# Tuning a minibinder against a helix-turn-helix regulator

The surface covered by this binder was a mostly nonpolar patch, formed by alanines and leucines from neighboring helices and loops and bordered by acidic side chains. It belongs to a helix-turn-helix transcriptional regulator from Hyphobacterium, and the sequence shown may be one domain of that protein. All structures and binding effects described here were computed, and none was measured.

Target: MAQIIRSTEDLGAALRQARRKAGLTQMQVADALGFSHQWISEIESGKPNARIGAILEVAAALNLTLKASSVE

Starting binder, 94 residues: MKKSKLSEKEKVRELKKFLKRVKKNPNLTKKEAFKQIKKLFKYARKYNLSYKEVKKLGSEFAKIVFRKGLLNIKLIKELWKEKRKFRKSKAKNQ

The binder's helix 3 and the following loop lay against target L33, L56, E57, A60 and A61. Its helix 4 ran from target A22 and N63, past L24, to Q28, D31 and A32. Every substitution was made in the binder, and each design was built on the best design so far and compared with it.

## Where helices 3 and 4 met the target

The first design, F66L + K77L, came out far behind in the prediction. In helix 3, F66 had rested against target L56, E57 and A60. In helix 4, K77 had hydrogen-bonded to the backbone of target A22 and lain along L24. Leucine offers neither a broad ring nor a side-chain hydrogen-bond donor, so either loss could have mattered. The complex could not be modelled reliably.

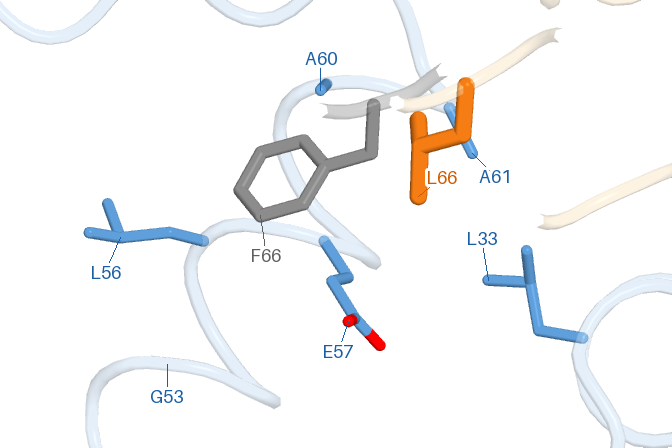
F66L near target L56, E57 and A60, with the old side chain in gray, the new one in orange and target residues in blue. In every panel, a dashed line is a polar contact in that particular model; only those that persist from model to model count as bonds in the text.

I73E was predicted to diminish binding greatly. At the start of helix 4, isoleucine had touched target A22, L62 and N63. Glutamate kept the A22 contact and a backbone hydrogen bond to target A61 but lost L62 and N63, while binder L79 and W80 also gave up contacts. In this setting, the charge apparently gained nothing to offset the lost packing.

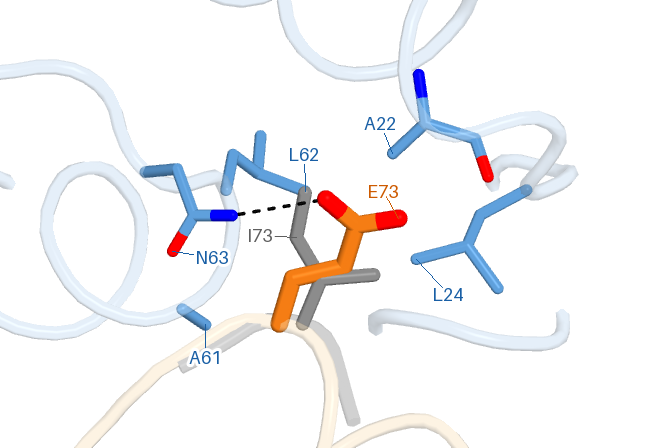
I73E beside target A22, A61, L62 and N63.

For A62I + L79D, the predicted effect was strongly negative, and no dependable binding mode emerged. Binder A62 in helix 3 had only grazed target L33 and E57, while L79 in helix 4 had leaned on target A32. A branched side chain might have crowded the first site, or aspartate might have been repelled by target D31 near the second.

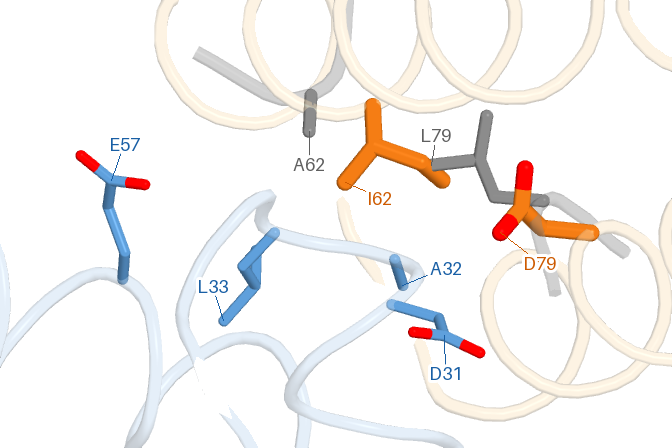
A62I + L79D with target D31, A32, L33 and E57.

## The rim at target D31 and A32

K83R was computed to be unfavorable. Farther along helix 4, lysine had hydrogen-bonded to the backbone of target D31 and A32. Arginine kept the D31 bond and added packing and a salt bridge there, but it lost the A32 bond, and binder I76 moved from target L24 toward A32 and L33. A new salt bridge did not guarantee a net gain.

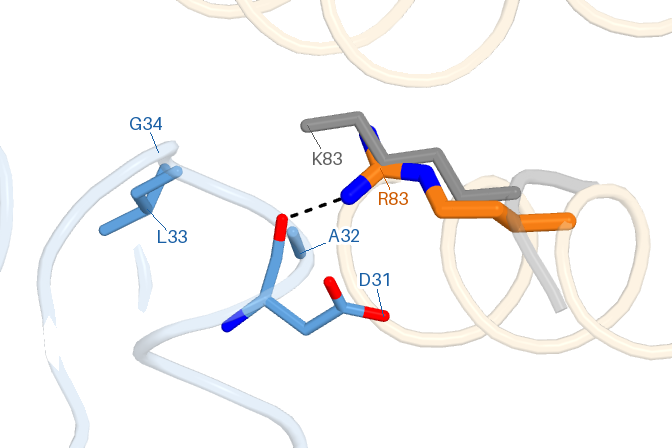
K83R next to target D31 and A32.

Reversing the charge with K83E left predicted binding about the same. Glutamate cannot donate lysine's hydrogen bonds and hardly reached target D31 or A32. Some helix 4 packing was lost too, but binder K55 formed a salt bridge with D31 and binder S59 settled against target L33, which may have compensated. The starting design remained the best so far.

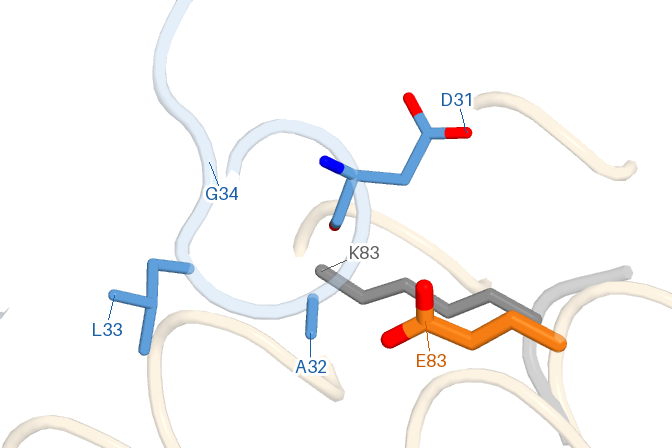
K83E next to target D31 and A32.

N72L + L79W + W80N came out behind in the prediction. Binder position 72, in the loop, stayed peripheral. The new W79 kept the contact with target A32 and hydrogen-bonded to the D31 backbone, while N80 traded tryptophan's D31 contact for a bond to the backbone of target Q28. Binder K83 lost its backbone bonds and binder L71 left target A60, so the new bonds came with losses elsewhere.

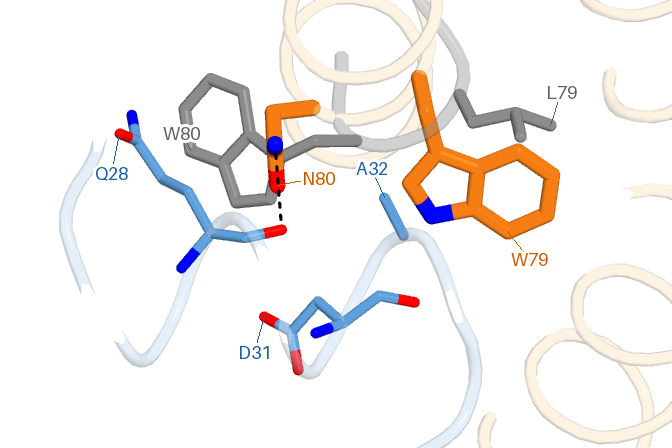
W80N + L79W with target Q28, D31 and A32.

## Helix 3 and the loop, facing target L33 and E57

A62K was computed to be highly unfavorable. Alanine had sat just within reach of target L33 and E57, and with lysine the binder could not be placed with confidence. Although the nearby glutamate offered an opposite charge, there was probably too little room for a long, charged side chain beside L33.

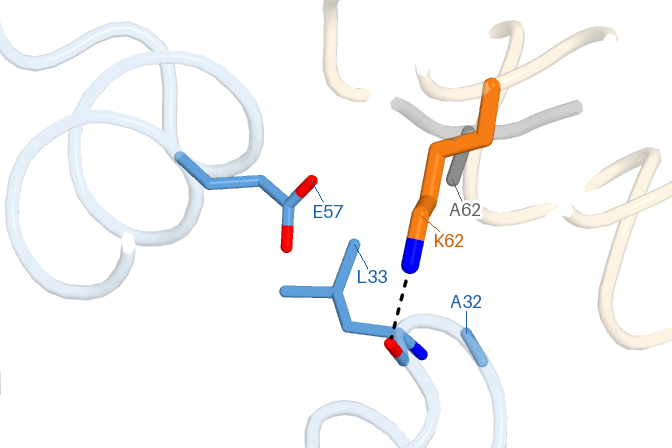
A62K near target L33 and E57.

L71V was predicted to diminish binding sharply, leaving the docking uncertain. From the loop, leucine had reached target E57, A60 and A61. Valine is also hydrophobic, but it is shorter and branches closer to the backbone, so it probably could not fill the same space.

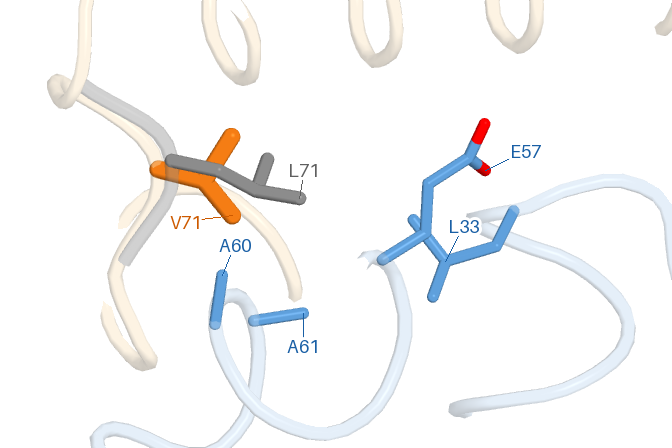
L71V against target E57, A60 and A61.

K63M + F66N + L79W fell far behind in the prediction and gave no trustworthy complex. Methionine removed a positive charge from helix 3 at the fringe of target E57, asparagine replaced the ring covering target L56, E57 and A60, and tryptophan added bulk by target A32. Losing the ring was a plausible cause, although no substitution was isolated.

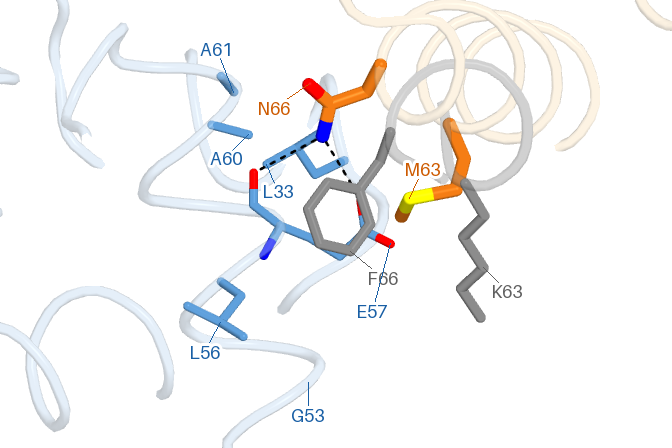
F66N + K63M near target L33, L56, E57 and A60.

The predicted effect of K63R + F66H + N72L was negative. Binder R63 gained a salt bridge with target E57 and a hydrogen bond to the L33 backbone. H66 bonded to the backbone of target E57 and still touched A60 but no longer L56, and L72 had no lasting contact. The binder shifted, its L71 leaving target A60 and its I73 leaving target A61 and L62. The added polar bonds apparently did not repay the disturbed fit.

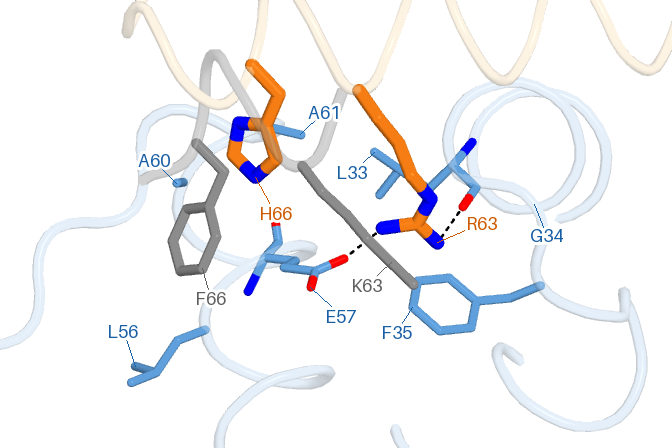
F66H + K63R with target L33, L56, E57 and A60.

A62P was predicted to boost binding and became the best design so far. Where alanine had only brushed target L33, proline nestled against it. Proline often disrupts helices, but here its compact, nonpolar ring seems to have filled a small gap that did not suit lysine.

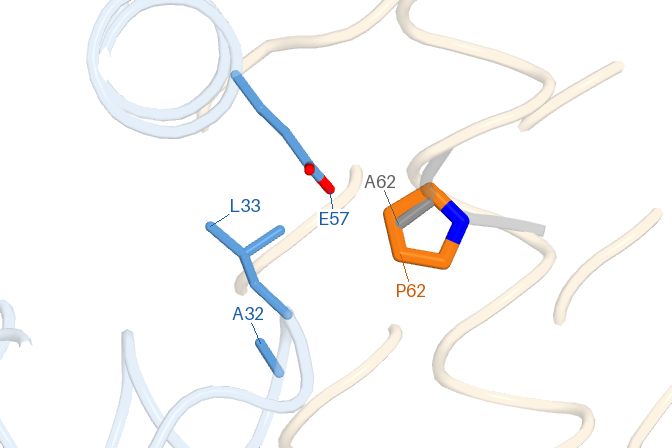
A62P near target A32, L33 and E57.

## Helix 4 around target L24

With P62 carried forward, K77Q was computed to be unfavorable. Lysine had bonded to the backbone of target A22 and stretched along L24, whereas glutamine scarcely met either. Binder I76 also slipped from L24 toward target A32. Lysine's reach and charge probably suited the backbone carbonyl of A22, near the end of a target helix.

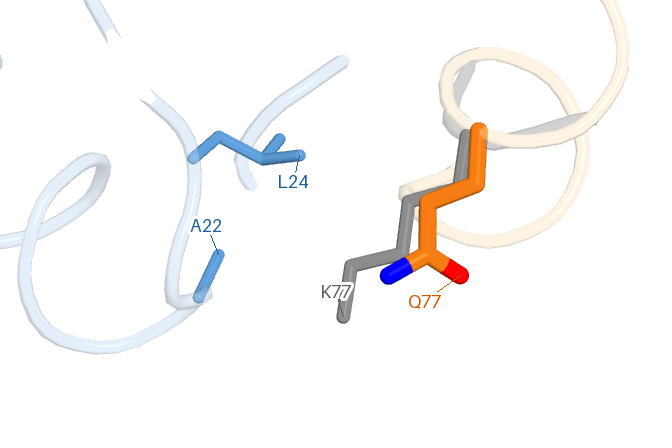
K77Q beside target A22 and L24.

K24N + I76L came out ahead in the prediction and became the best design so far. Binder position 24, in helix 1, had no persistent target contact with either side chain. Isoleucine at 76 had touched target L24 and A61, and leucine extended this to V29, A32 and L33, although binder I73 lost target L62. Branching farther from the backbone probably let leucine fit the hydrophobic pocket better, but it was not tested apart from K24N.

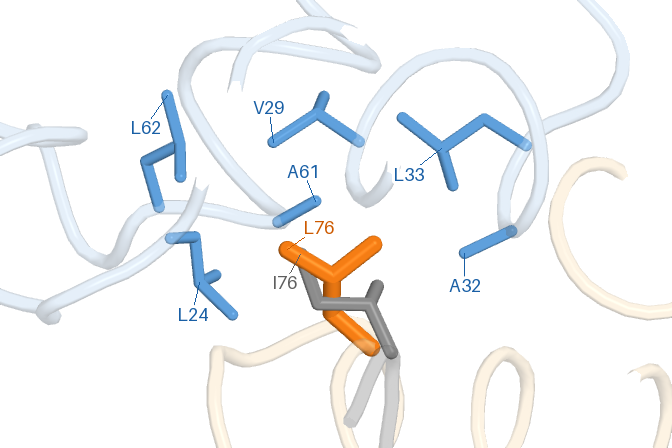
I76L among target L24, V29, A32, L33 and A61.

## From target D31 across to N63

G58R, added to the design carrying N24, P62 and L76, had a negative predicted effect. Glycine in helix 3 had made no regular contact, and arginine reached the backbone of target D31. Binder K83 exchanged its bonds to the D31 and A32 backbone for a salt bridge, and binder W80 lost D31. Arginine may have intruded on a site that helix 4 already occupied.

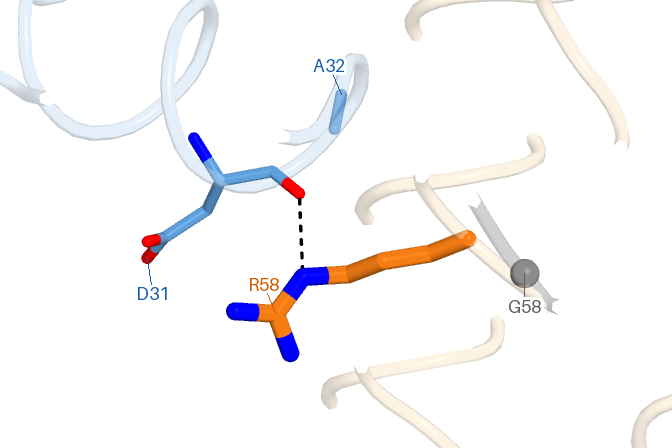
G58R near target D31 and A32.

I73E + K83T + R87K was computed to be very unfavorable. Glutamate preserved what isoleucine now had with target A22, A61 and N63, and added a hydrogen bond to N63. Farther down helix 4, however, T83 lost lysine's hold on target D31 and A32, K87 lost arginine's salt bridge to D31, and binder W80 left D31 too. Releasing this rim was a likely cause, though the three effects could not be separated.

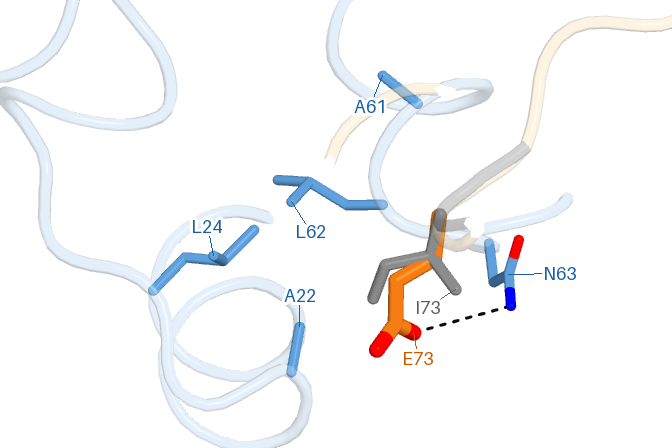
I73E with target A22, A61 and N63.

I73E + L79M + W80V was predicted to boost binding, and all three substitutions were carried forward. E73 again added a hydrogen bond to target N63, this time with binder K83 and R87 retained. M79 lay loosely by target A32 and L33, and the smaller V80 kept target Q28 while giving up D31. Binder L76 exchanged target A32 for L62, K77 drew against A22, and K83 leaned on D31 but lost its A32 bond. Helix 4 may have settled better, but the gain belonged to the combination, since I73E alone had been very unfavorable in the starting design.

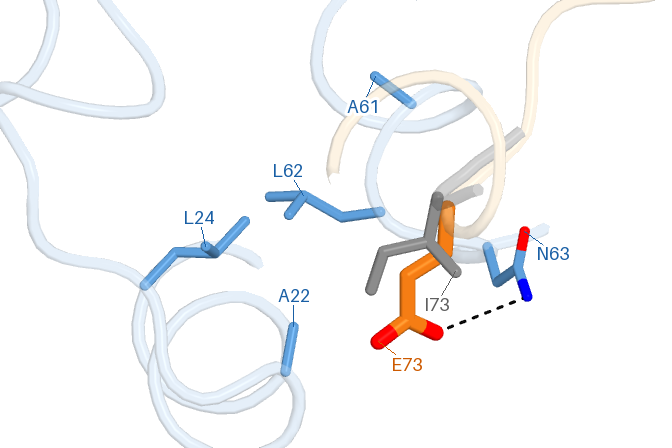
I73E among target A22, L24, A61, L62 and N63.

Built on that design, G58R + K83T came out behind in the prediction. Replacing a glycine that skimmed target A32, arginine packed against target D31 and formed a salt bridge and a backbone hydrogen bond with it. Threonine largely lost lysine's contact with D31, so either change might have been responsible.

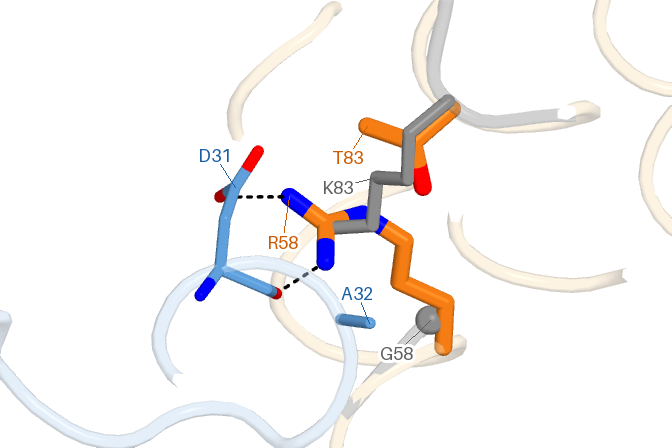
G58R + K83T by target D31 and A32.

G58R alone, on the same parent, was also predicted to diminish binding. Arginine made the same interactions with target D31, so K83T was not needed for a decline. The contacts did not explain the loss.

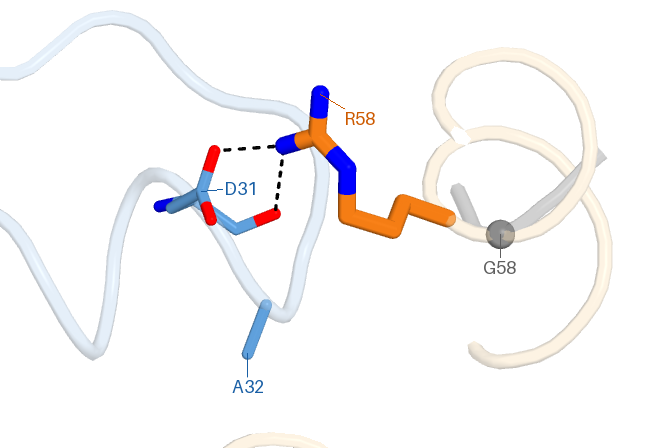
G58R by target D31 and A32.

## What this target wants from a binder

The best design overall carried K24N + A62P + I73E + I76L + L79M + W80V. It came out far ahead of the start in the prediction, with a confidently modelled interface.

Final binder: MKKSKLSEKEKVRELKKFLKRVKNNPNLTKKEAFKQIKKLFKYARKYNLSYKEVKKLGSEFPKIVFRKGLLNEKLLKEMVKEKRKFRKSKAKNQ

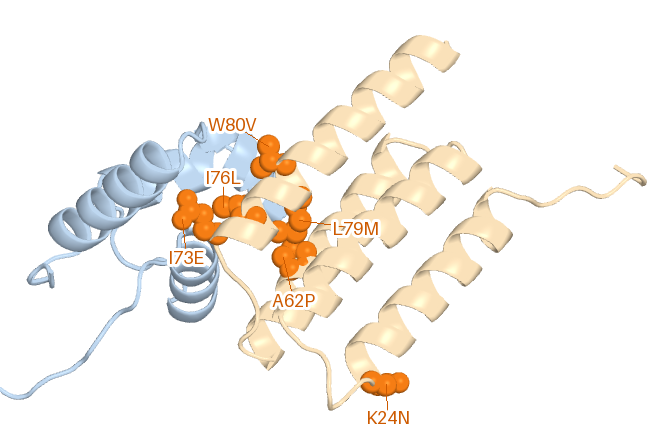
The final complex, with the target in pale blue, the binder in pale orange and side chains that differ from the start as orange spheres.

The predictions favored a closely fitted nonpolar center: compact proline at binder position 62 against target L33, leucine at 71 over target A60 and A61, and leucine at 76 among target L24, L33, A61 and L62. Phenylalanine at 66 covered target L56, E57 and A60, and every design replacing it fell behind, though always with other substitutions present.

At the edges, the predictions favored a long, positive lysine at binder position 77 for the backbone of target A22. The best design also paired binder K63 with target E57, and binder K83 and R87 with target D31. Glutamate at 73, bonded to target N63, was favored only together with M79 and V80.

The predictions argued against lysine at binder position 62, shorter side chains at 71 or 77, and arginine at 58 or 83. Extra salt bridges to target D31 did not by themselves improve predicted binding, and the designs that advanced kept the central packing or extended it.